# Side-chain swaps in a minibinder against UBC9

The target is the SUMO-conjugating enzyme UBC9.

Target sequence: MSEDSIAVQRLRQERKNWRRDHPAGFWARPIPSDDGSMNLMMWNAGIPGKTGTDWEGGVYKMSLSFSDDYPSKPPLVKFTPPLYHPNVYPSGTVCLSILNEDKDWKPSVTIKQILKGVQDLLDAPNMADPAQREPYMDLKNDPELKEVGGELE

Starting binder: MTHREFYRLVQKMHAAYNRAKPAIKKVLYEYIDEVIKAFKNGESSEAVLRIYEKFLEYVRENR

In silico complex, binder last:
């Protein structure tokens, strides 16, 4: 039987599943420790911008930091470097409901689902939950975005 | 330049930054910071676009 923590056991399975099957253009892997071993509690990842959006052609790097309470608690996800986006804090931290323990995080949420959710967020900002003032104000002051839920998108 | 046009310009700069080879990323990110500061400080559309044009030229020259 494994002596690994619940978090480590889950992350070994996530790594195995990712190596077997992941979306084209996405990458995710644990960061090496000083001794060259893998630190399963810290990952780097990259997501492609969706085709047809202004993000297209880029691969946006982020870090995922897992706590000992994972998967009961979500990882901390940060763009490195930070992006100019309404739902990204100036620190780079991603504000997304499936990454919030008090909202839509569930232990069943996978790293693949996290990365796809962050990809979706890039071209579909959530104006109800701003994290960065300047890009939020840019979109709030544009009539096409002020009318979310109205006739304009 | 409208706010939406500026937002989309910065998205394109991020995309170019993330396509670029590592050696030039620091300089590209400095241009992104510069264009955001210019717009935030109320500089003219021409000043903002001049920074963007320098960014694009640097990308081209350092592919």
């Amino acid at each position: 039987m494994s002596e690994d923590s619940i978090a480590v056991q889950r992350l070994r399975q996530e790594r195995k599943n990712w190596r077997r099957d992941h979306p084209a253009g996405f990458w995710a892997r644990p960061i090496p420790s000083d001794d060259g071993s893998m630190n399963l509690m810290m990952w780097n990842a990259g997501i492609p911008g969706k085709t047809g959006t202004d993000w297209e052609g880029g691969v946006y790097k982020m870090s995922l930091s897992f706590s000992d309470d994972y998967p009961s608690k979500p990882p901390l996800v940060k763009f490195t470097p930070p992006l100019y986006h309404p739902n990204v804090y100036p620190s780079g931290t991603v504000c997304l409901s499936i990454l919030n323990e008090d909202k839509d995080w569930k232990p069943s949420v996978t790293i693949k689902q996290i990365l796809k959710g962050v990809q979706d967020l890039l071209d579909a900002p959530n104006m109800a939950d701003p994290a960065q003032r300047e890009p939020y104000m840019d979109l709030k002051n544009d009539p096409e975005l002020k009318e979310v839920g109205g006739e304009l998108e | 330049m409208t706010h939406r046009e500026f937002y989309r310009l910065v998205q394109k700069m991020h995309a170019a930054y993330n396509r670029a080879k590592p050696a030039i990323k620091k300089v590209l990110y400095e241009y992104i910071d510069e264009v955001i500061k210019a717009f935030k400080n109320g500089e003219s559309s021409e000043a903002v676009l001049r920074i963007y044009e320098k960014f694009l030229e640097y990308v081209r020259e350092n592919r």

All structures and effects on binding described here are computed predictions, and none has been measured in a laboratory.

## H3Y + Q11M

In the binder's first helix, His3 hydrogen-bonds to target Asp138 and touches Asn141, while Gln11 meets target Asp54 and hydrogen-bonds to Trp55. What happens with tyrosine and methionine in their places?

The calculation strongly disfavors this variant against the starting design, which remains the reference. No reliable binding position emerges. Lost hydrogen bonds may be responsible, but the two swaps cannot be judged separately.

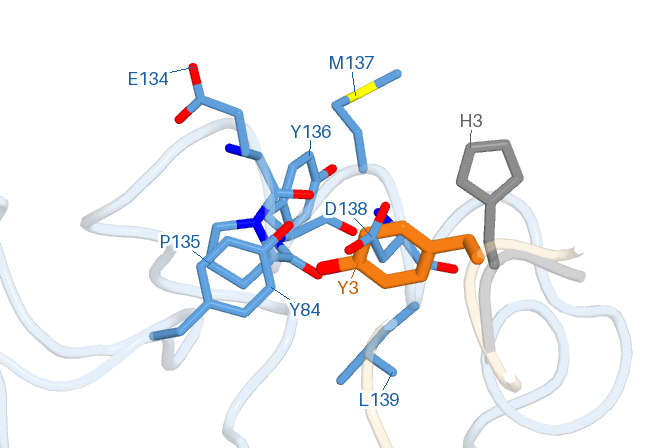
H3Y, overlaid on the reference pose, with the old side chain gray, the new one orange and target residues, including Asp138, blue. Here and below, any dashes link polar atoms that lie close in one sampled model; the text follows the consensus of the predictions, so the two can differ.

## R4N + Y29F

Binder Arg4 forms a salt bridge with target Asp142 and touches Glu144. On the binder's second helix, Tyr29 rests against target Pro81 and hydrogen-bonds to the Pro82 backbone. How do asparagine and phenylalanine compare?

Together they are heavily disfavored. Asn4 still touches target Asp142 and Phe29 still meets target Pro81, but the salt bridge, the Glu144 contact and the hydrogen bond disappear. Touching alone apparently cannot replace these polar links, though either swap could carry the cost.

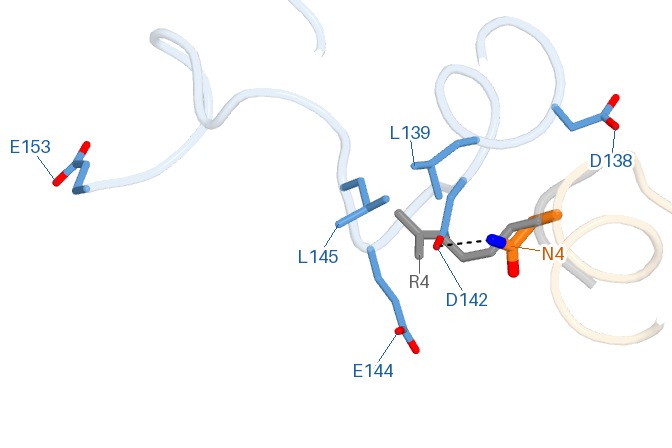
R4N beside target Asp142 and Glu144.

## I36T

Ile36, on the binder's second helix, lies against target Tyr84. What does threonine do here?

It is strongly disfavored, and the binder can no longer be placed with confidence. Threonine is branched like isoleucine but smaller and more polar, so it probably covers the aromatic ring less well.

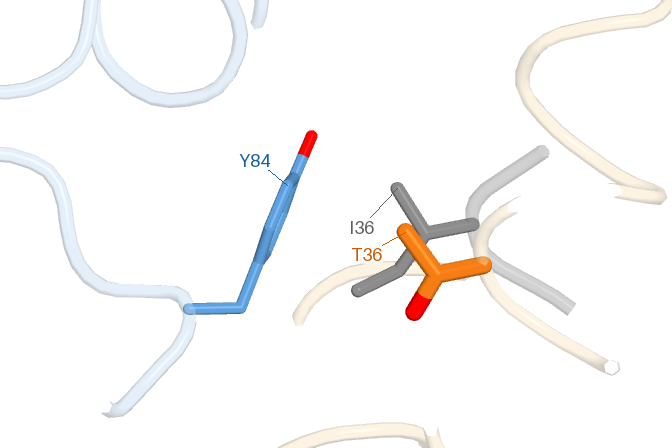
I36T next to target Tyr84.

## N18Y

Asn18, in the binder's first helix, sits against target Gly58, Val59 and Tyr60. How does tyrosine fare in that spot?

The calculation disfavors it by a wide margin and finds no dependable complex. A large ring may not fit so near the target's strand.

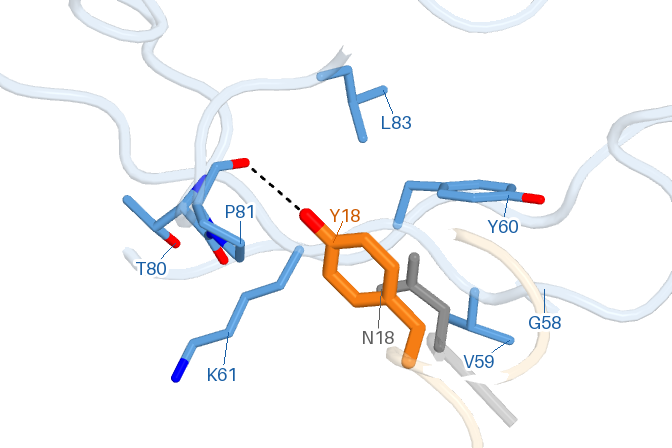
N18Y facing target Gly58, Val59, Tyr60 and Lys61.

## K12R

Lys12, in the binder's first helix, touches target Asp54. Does exchanging one positive side chain for another matter?

Yes: arginine is favored by the calculation, and this variant becomes the reference. Arg12 keeps the contact and adds a salt bridge to target Asp54. Its broad guanidinium group probably reaches the carboxylate more readily than lysine's amine does.

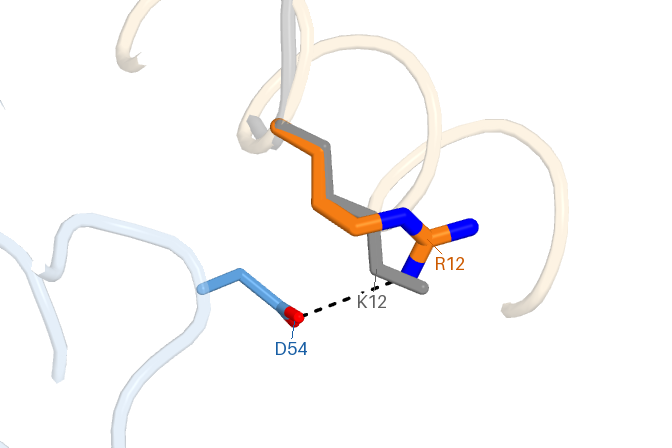
K12R beside target Asp54.

## Q11L

In the reference, now carrying Arg12, binder Gln11 lies against target Asp54 and Trp55. What follows when it becomes leucine?

The swap is strongly disfavored, leaving the binding position uncertain. Leucine might suit a tryptophan, but its branched, nonpolar end plausibly fits poorly beside the charged aspartate.

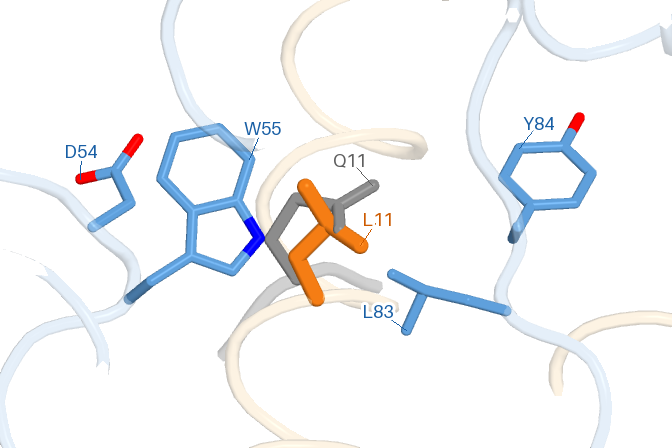
Q11L near target Asp54 and Trp55.

## F6V + A15L

Along the binder's first helix, Phe6 touches target Tyr84 and Ala15 touches target Trp55. What if the former shrinks and the latter grows?

The calculation heavily disfavors the pair and yields no trustworthy arrangement. Valine may cover the tyrosine too sparsely, or leucine may crowd the tryptophan; this variant cannot tell those explanations apart.

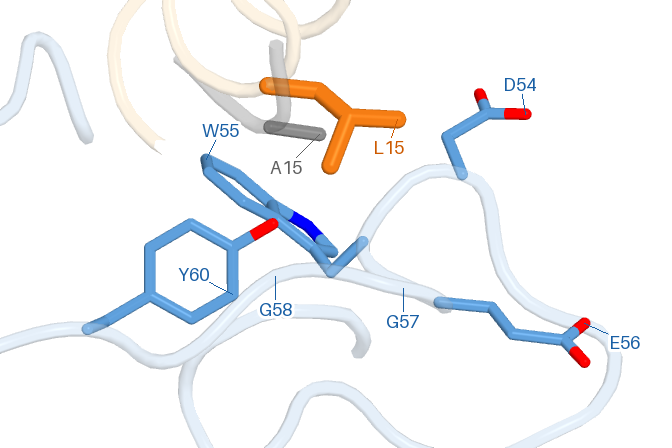
A15L beside target Trp55, Glu56 and Gly57.

## F6H

Binder Phe6 meets target Tyr84. How does histidine, a smaller and more polar ring, serve there?

It is disfavored. His6 keeps the Tyr84 contact and gains a hydrogen bond to target Asp138, which binder Tyr7 now also touches. The new bond probably fails to repay the loss of phenylalanine's hydrophobic surface, so extra contacts need not mean better predicted binding.

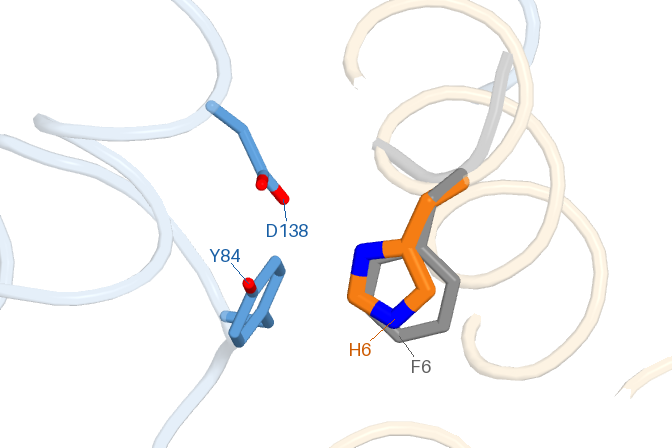
F6H with target Tyr84 and Asp138.

## V35A

Val35, in the binder's second helix, makes no lasting contact with the target. Does trimming it to alanine register?

It does: the calculation disfavors the swap. Ala35 has no lasting target contact either, so the interface offers no explanation. Looser packing within the binder is one possibility.

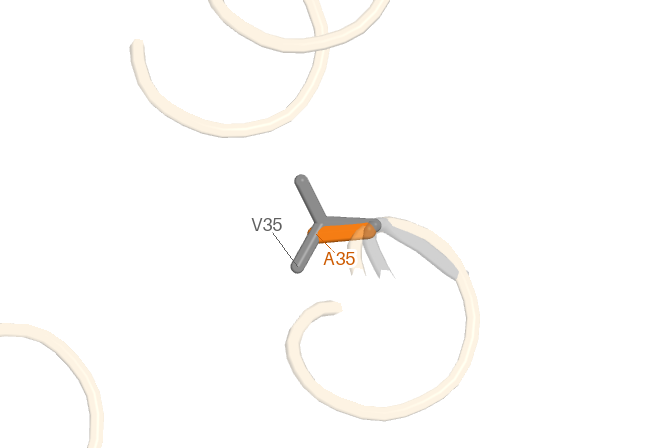
V35A, with no target residue near enough to be drawn.

## Y7I

Tyr7, in the binder's first helix, nestles among target Tyr84, Pro86, Pro135 and Leu139. What comes of putting isoleucine there?

The variant is strongly disfavored. Ile7 loses target Pro86 and picks up Asp138, keeping the other partners. Binder Lys40 also leaves target Glu134 for a salt bridge with Asp138 and a hydrogen bond to Tyr84. The shorter side chain seems to fill this site less well, and the rearrangement does not compensate.

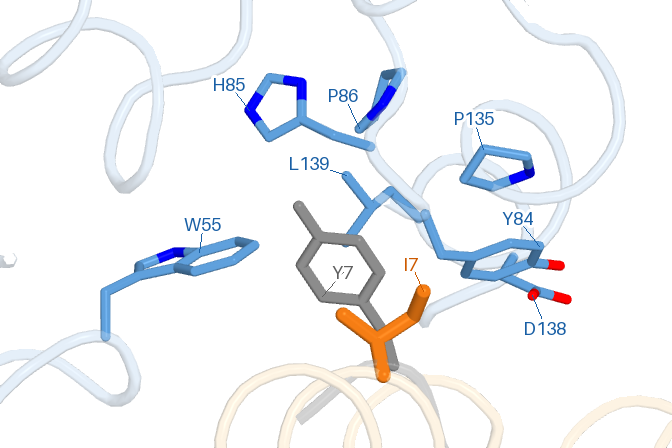
Y7I among target Tyr84, Pro86, Pro135, Asp138 and Leu139.

## N18Y with Arg12 present

Binder Asn18 still contacts target Gly58, Val59 and Tyr60. How does tyrosine compare in the current reference?

Once more it is heavily disfavored, with no reliable placement of the binder. The matching outcome suggests a local problem, such as bulk, that Arg12 does not relieve.

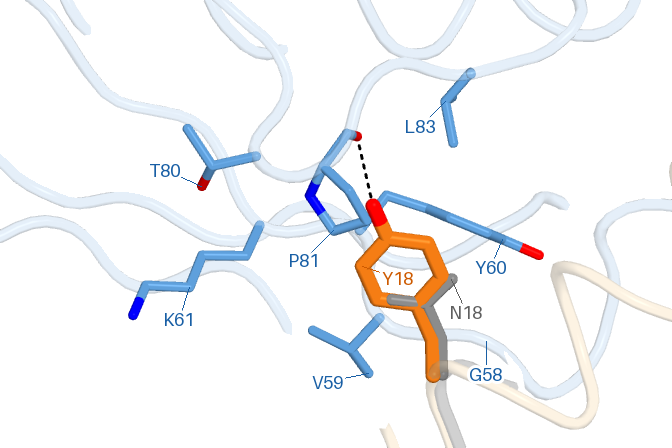
N18Y near target Val59, Tyr60 and Lys61.

## R19E

Arg19, late in the binder's first helix, hydrogen-bonds to the backbone of target Glu56 and touches Gly57. What does reversing its charge do?

The calculation disfavors the reversal. Glu19 retains only the contact with target Gly57. A carboxylate cannot donate a hydrogen bond as arginine does, and it may also be repelled by this acidic loop.

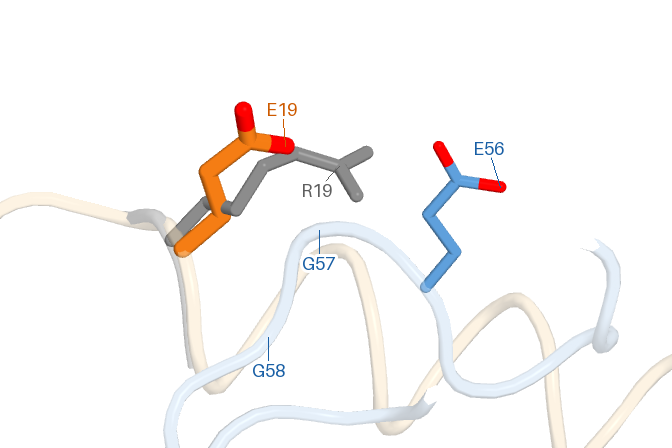
R19E alongside target Glu56, Gly57 and Gly58.

## F6H + Q11L

Binder Phe6 leans on target Tyr84, and binder Gln11 on target Asp54 and Trp55. How do histidine and leucine behave in combination?

They are disfavored by a large margin, and the complex is too uncertain to read contacts from. This resembles Q11L alone, suggesting that leucine is enough to cause the damage and histidine cannot offset it.

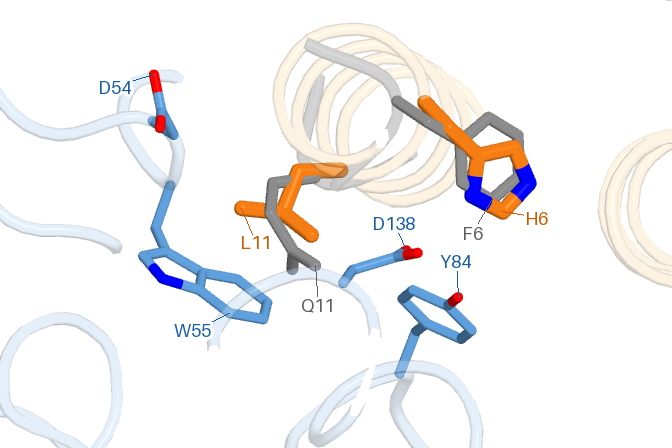
F6H + Q11L with target Asp54, Trp55, Tyr84 and Asp138.

## T2K + H14I

Binder Thr2, in a loop, only grazes target Asp142. His14, in the binder's first helix, contacts target Trp55 and Leu83 and hydrogen-bonds to the Tyr84 backbone. What results from lysine and isoleucine here?

The calculation strongly disfavors the variant and cannot settle on a binding position. H14I is the likelier cause, since an isoleucine side chain cannot make that hydrogen bond, but neither swap is tested alone.

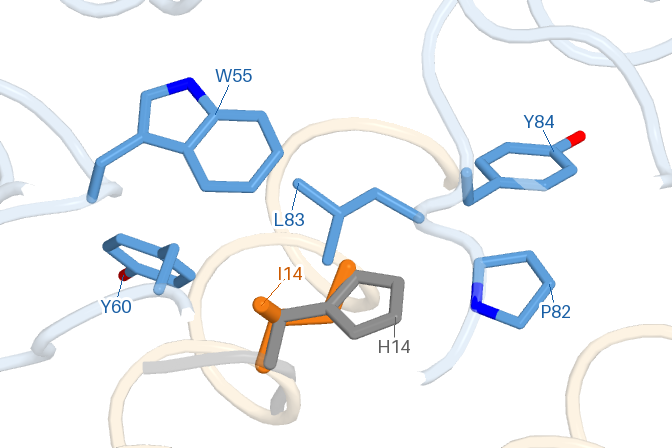
H14I, overlaid on the reference pose, near target Trp55, Leu83 and Tyr84.

## F6D + Y29W

Binder Phe6 touches target Tyr84, while binder Tyr29 engages target Pro81 and the Pro82 backbone. How are aspartate and tryptophan received?

The pair is heavily disfavored, with no credible complex predicted. Aspartate puts a charge where a hydrophobic ring was, and tryptophan adds bulk while removing a hydrogen-bonding hydroxyl. Either could account for the result.

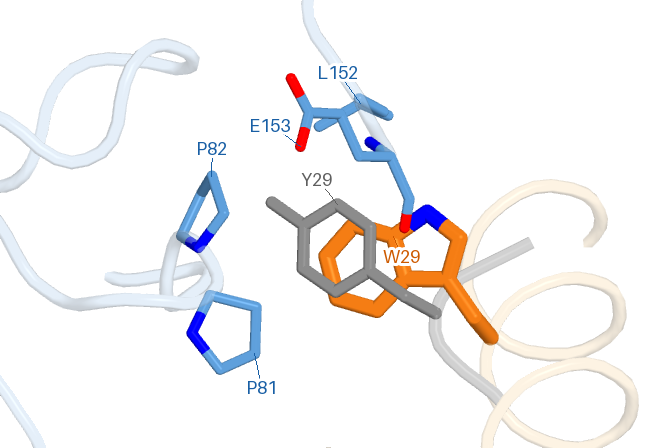
Y29W beside target Pro81 and Pro82.

## Y29V

The ring of binder Tyr29 lies on target Pro81, with a hydrogen bond to the Pro82 backbone. What happens with valine as the only change?

Valine is strongly disfavored, and the binder's placement becomes unreliable. It has no hydroxyl and is probably too short to reach the prolines.

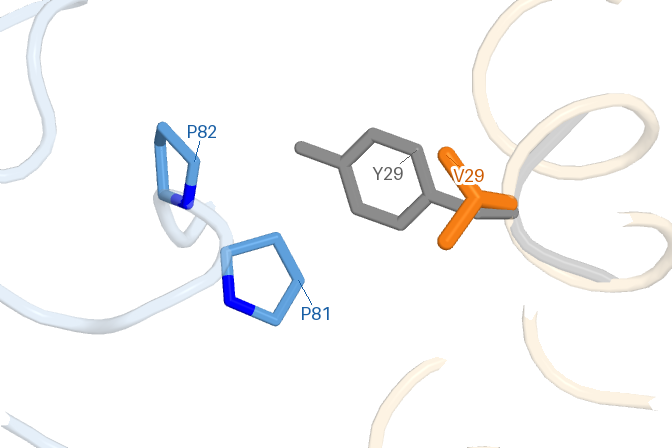
Y29V, overlaid on the reference pose, with target Pro81 and Pro82.

## A15R

Binder Ala15 sits against target Trp55, within an acidic loop. What does arginine bring?

The calculation disfavors it sharply. Arg15 hydrogen-bonds to the backbone of target Asp54 and Glu56 and touches Gly57, but makes no contact with Trp55. Binder His14 also loses Trp55, and binder Arg12 loses its packing against target Asp54. The long side chain appears to gain its bonds at its neighbors' expense.

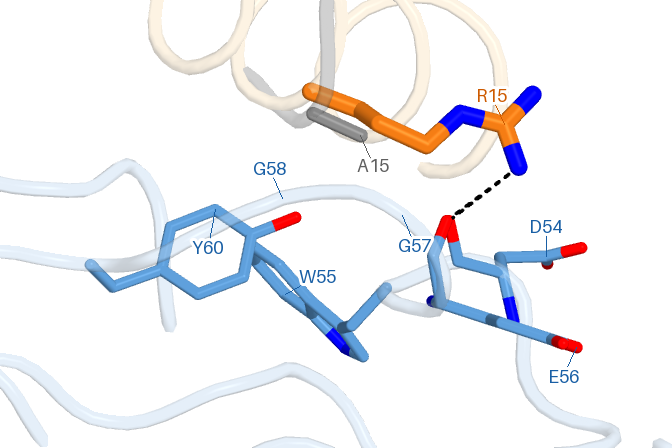
A15R by target Asp54, Trp55, Glu56 and Gly57.

## R4L + N18E

Binder Arg4 has a salt bridge and a backbone hydrogen bond to target Asp142, and touches Glu144 and Leu145. Binder Asn18 lies on target Gly58, Val59 and Tyr60. How do leucine and glutamate fare?

The calculation favors this pair, which joins K12R in the reference. Leu4 keeps only the backbone hydrogen bond and packing with target Asp142. Glu18 preserves asparagine's contacts and adds a salt bridge to target Lys61. That charge pair plausibly explains the gain, although neither swap is isolated.

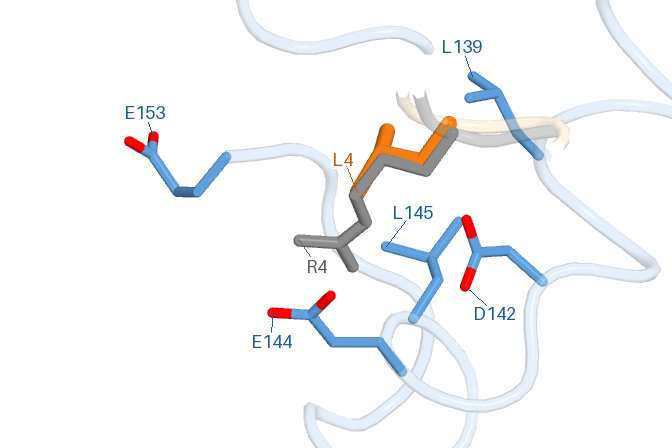
R4L near target Asp142, Glu144 and Leu145.

## R4L + K12R + N18E

The best design overall carries these three swaps and is strongly favored over the start, with a confidently predicted interface.

Final binder: MTHLEFYRLVQRMHAAYERAKPAIKKVLYEYIDEVIKAFKNGESSEAVLRIYEKFLEYVRENR

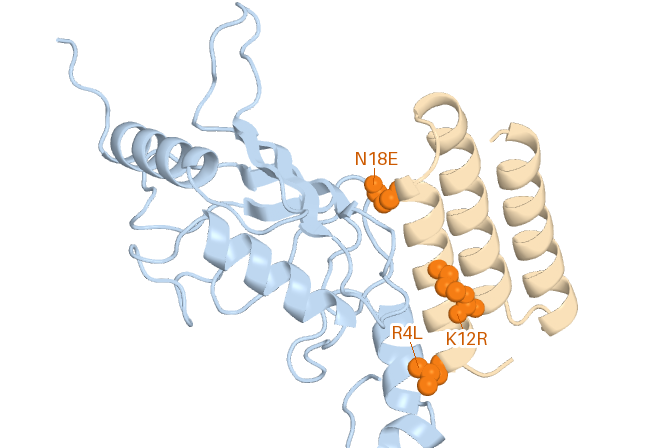
The whole final complex, with the target pale blue, the binder pale orange and side chains that differ from the start as orange spheres.

## What does UBC9 want from a binder?

The predictions favor hydrophobic cover around target Tyr84, supplied by binder Phe6, Tyr7, Val10 and Ile36. They also favor side chains that combine packing with a hydrogen bond to the target's backbone: binder Tyr29 at target Pro81 and Pro82 and, less certainly, binder His14 between target Trp55 and Tyr84.

Around that center, the favored design matches charges. Binder Arg8 and Arg12 pair with target Asp54, binder Glu18 with target Lys61, and binder Lys40 with target Glu134. Glutamine is preferred to leucine at binder position 11, and arginine to glutamate at 19. Binder position 4 can give up its salt bridge, at least alongside Glu18.

The predictions argue against smaller or more polar residues at binder positions 6, 7 and 36, a short side chain at 29, a long one at 15 and a bulky ring at 18. They also discourage trimming binder Val35, despite its lack of steady target contact, and gaining a hydrogen bond at the cost of existing packing.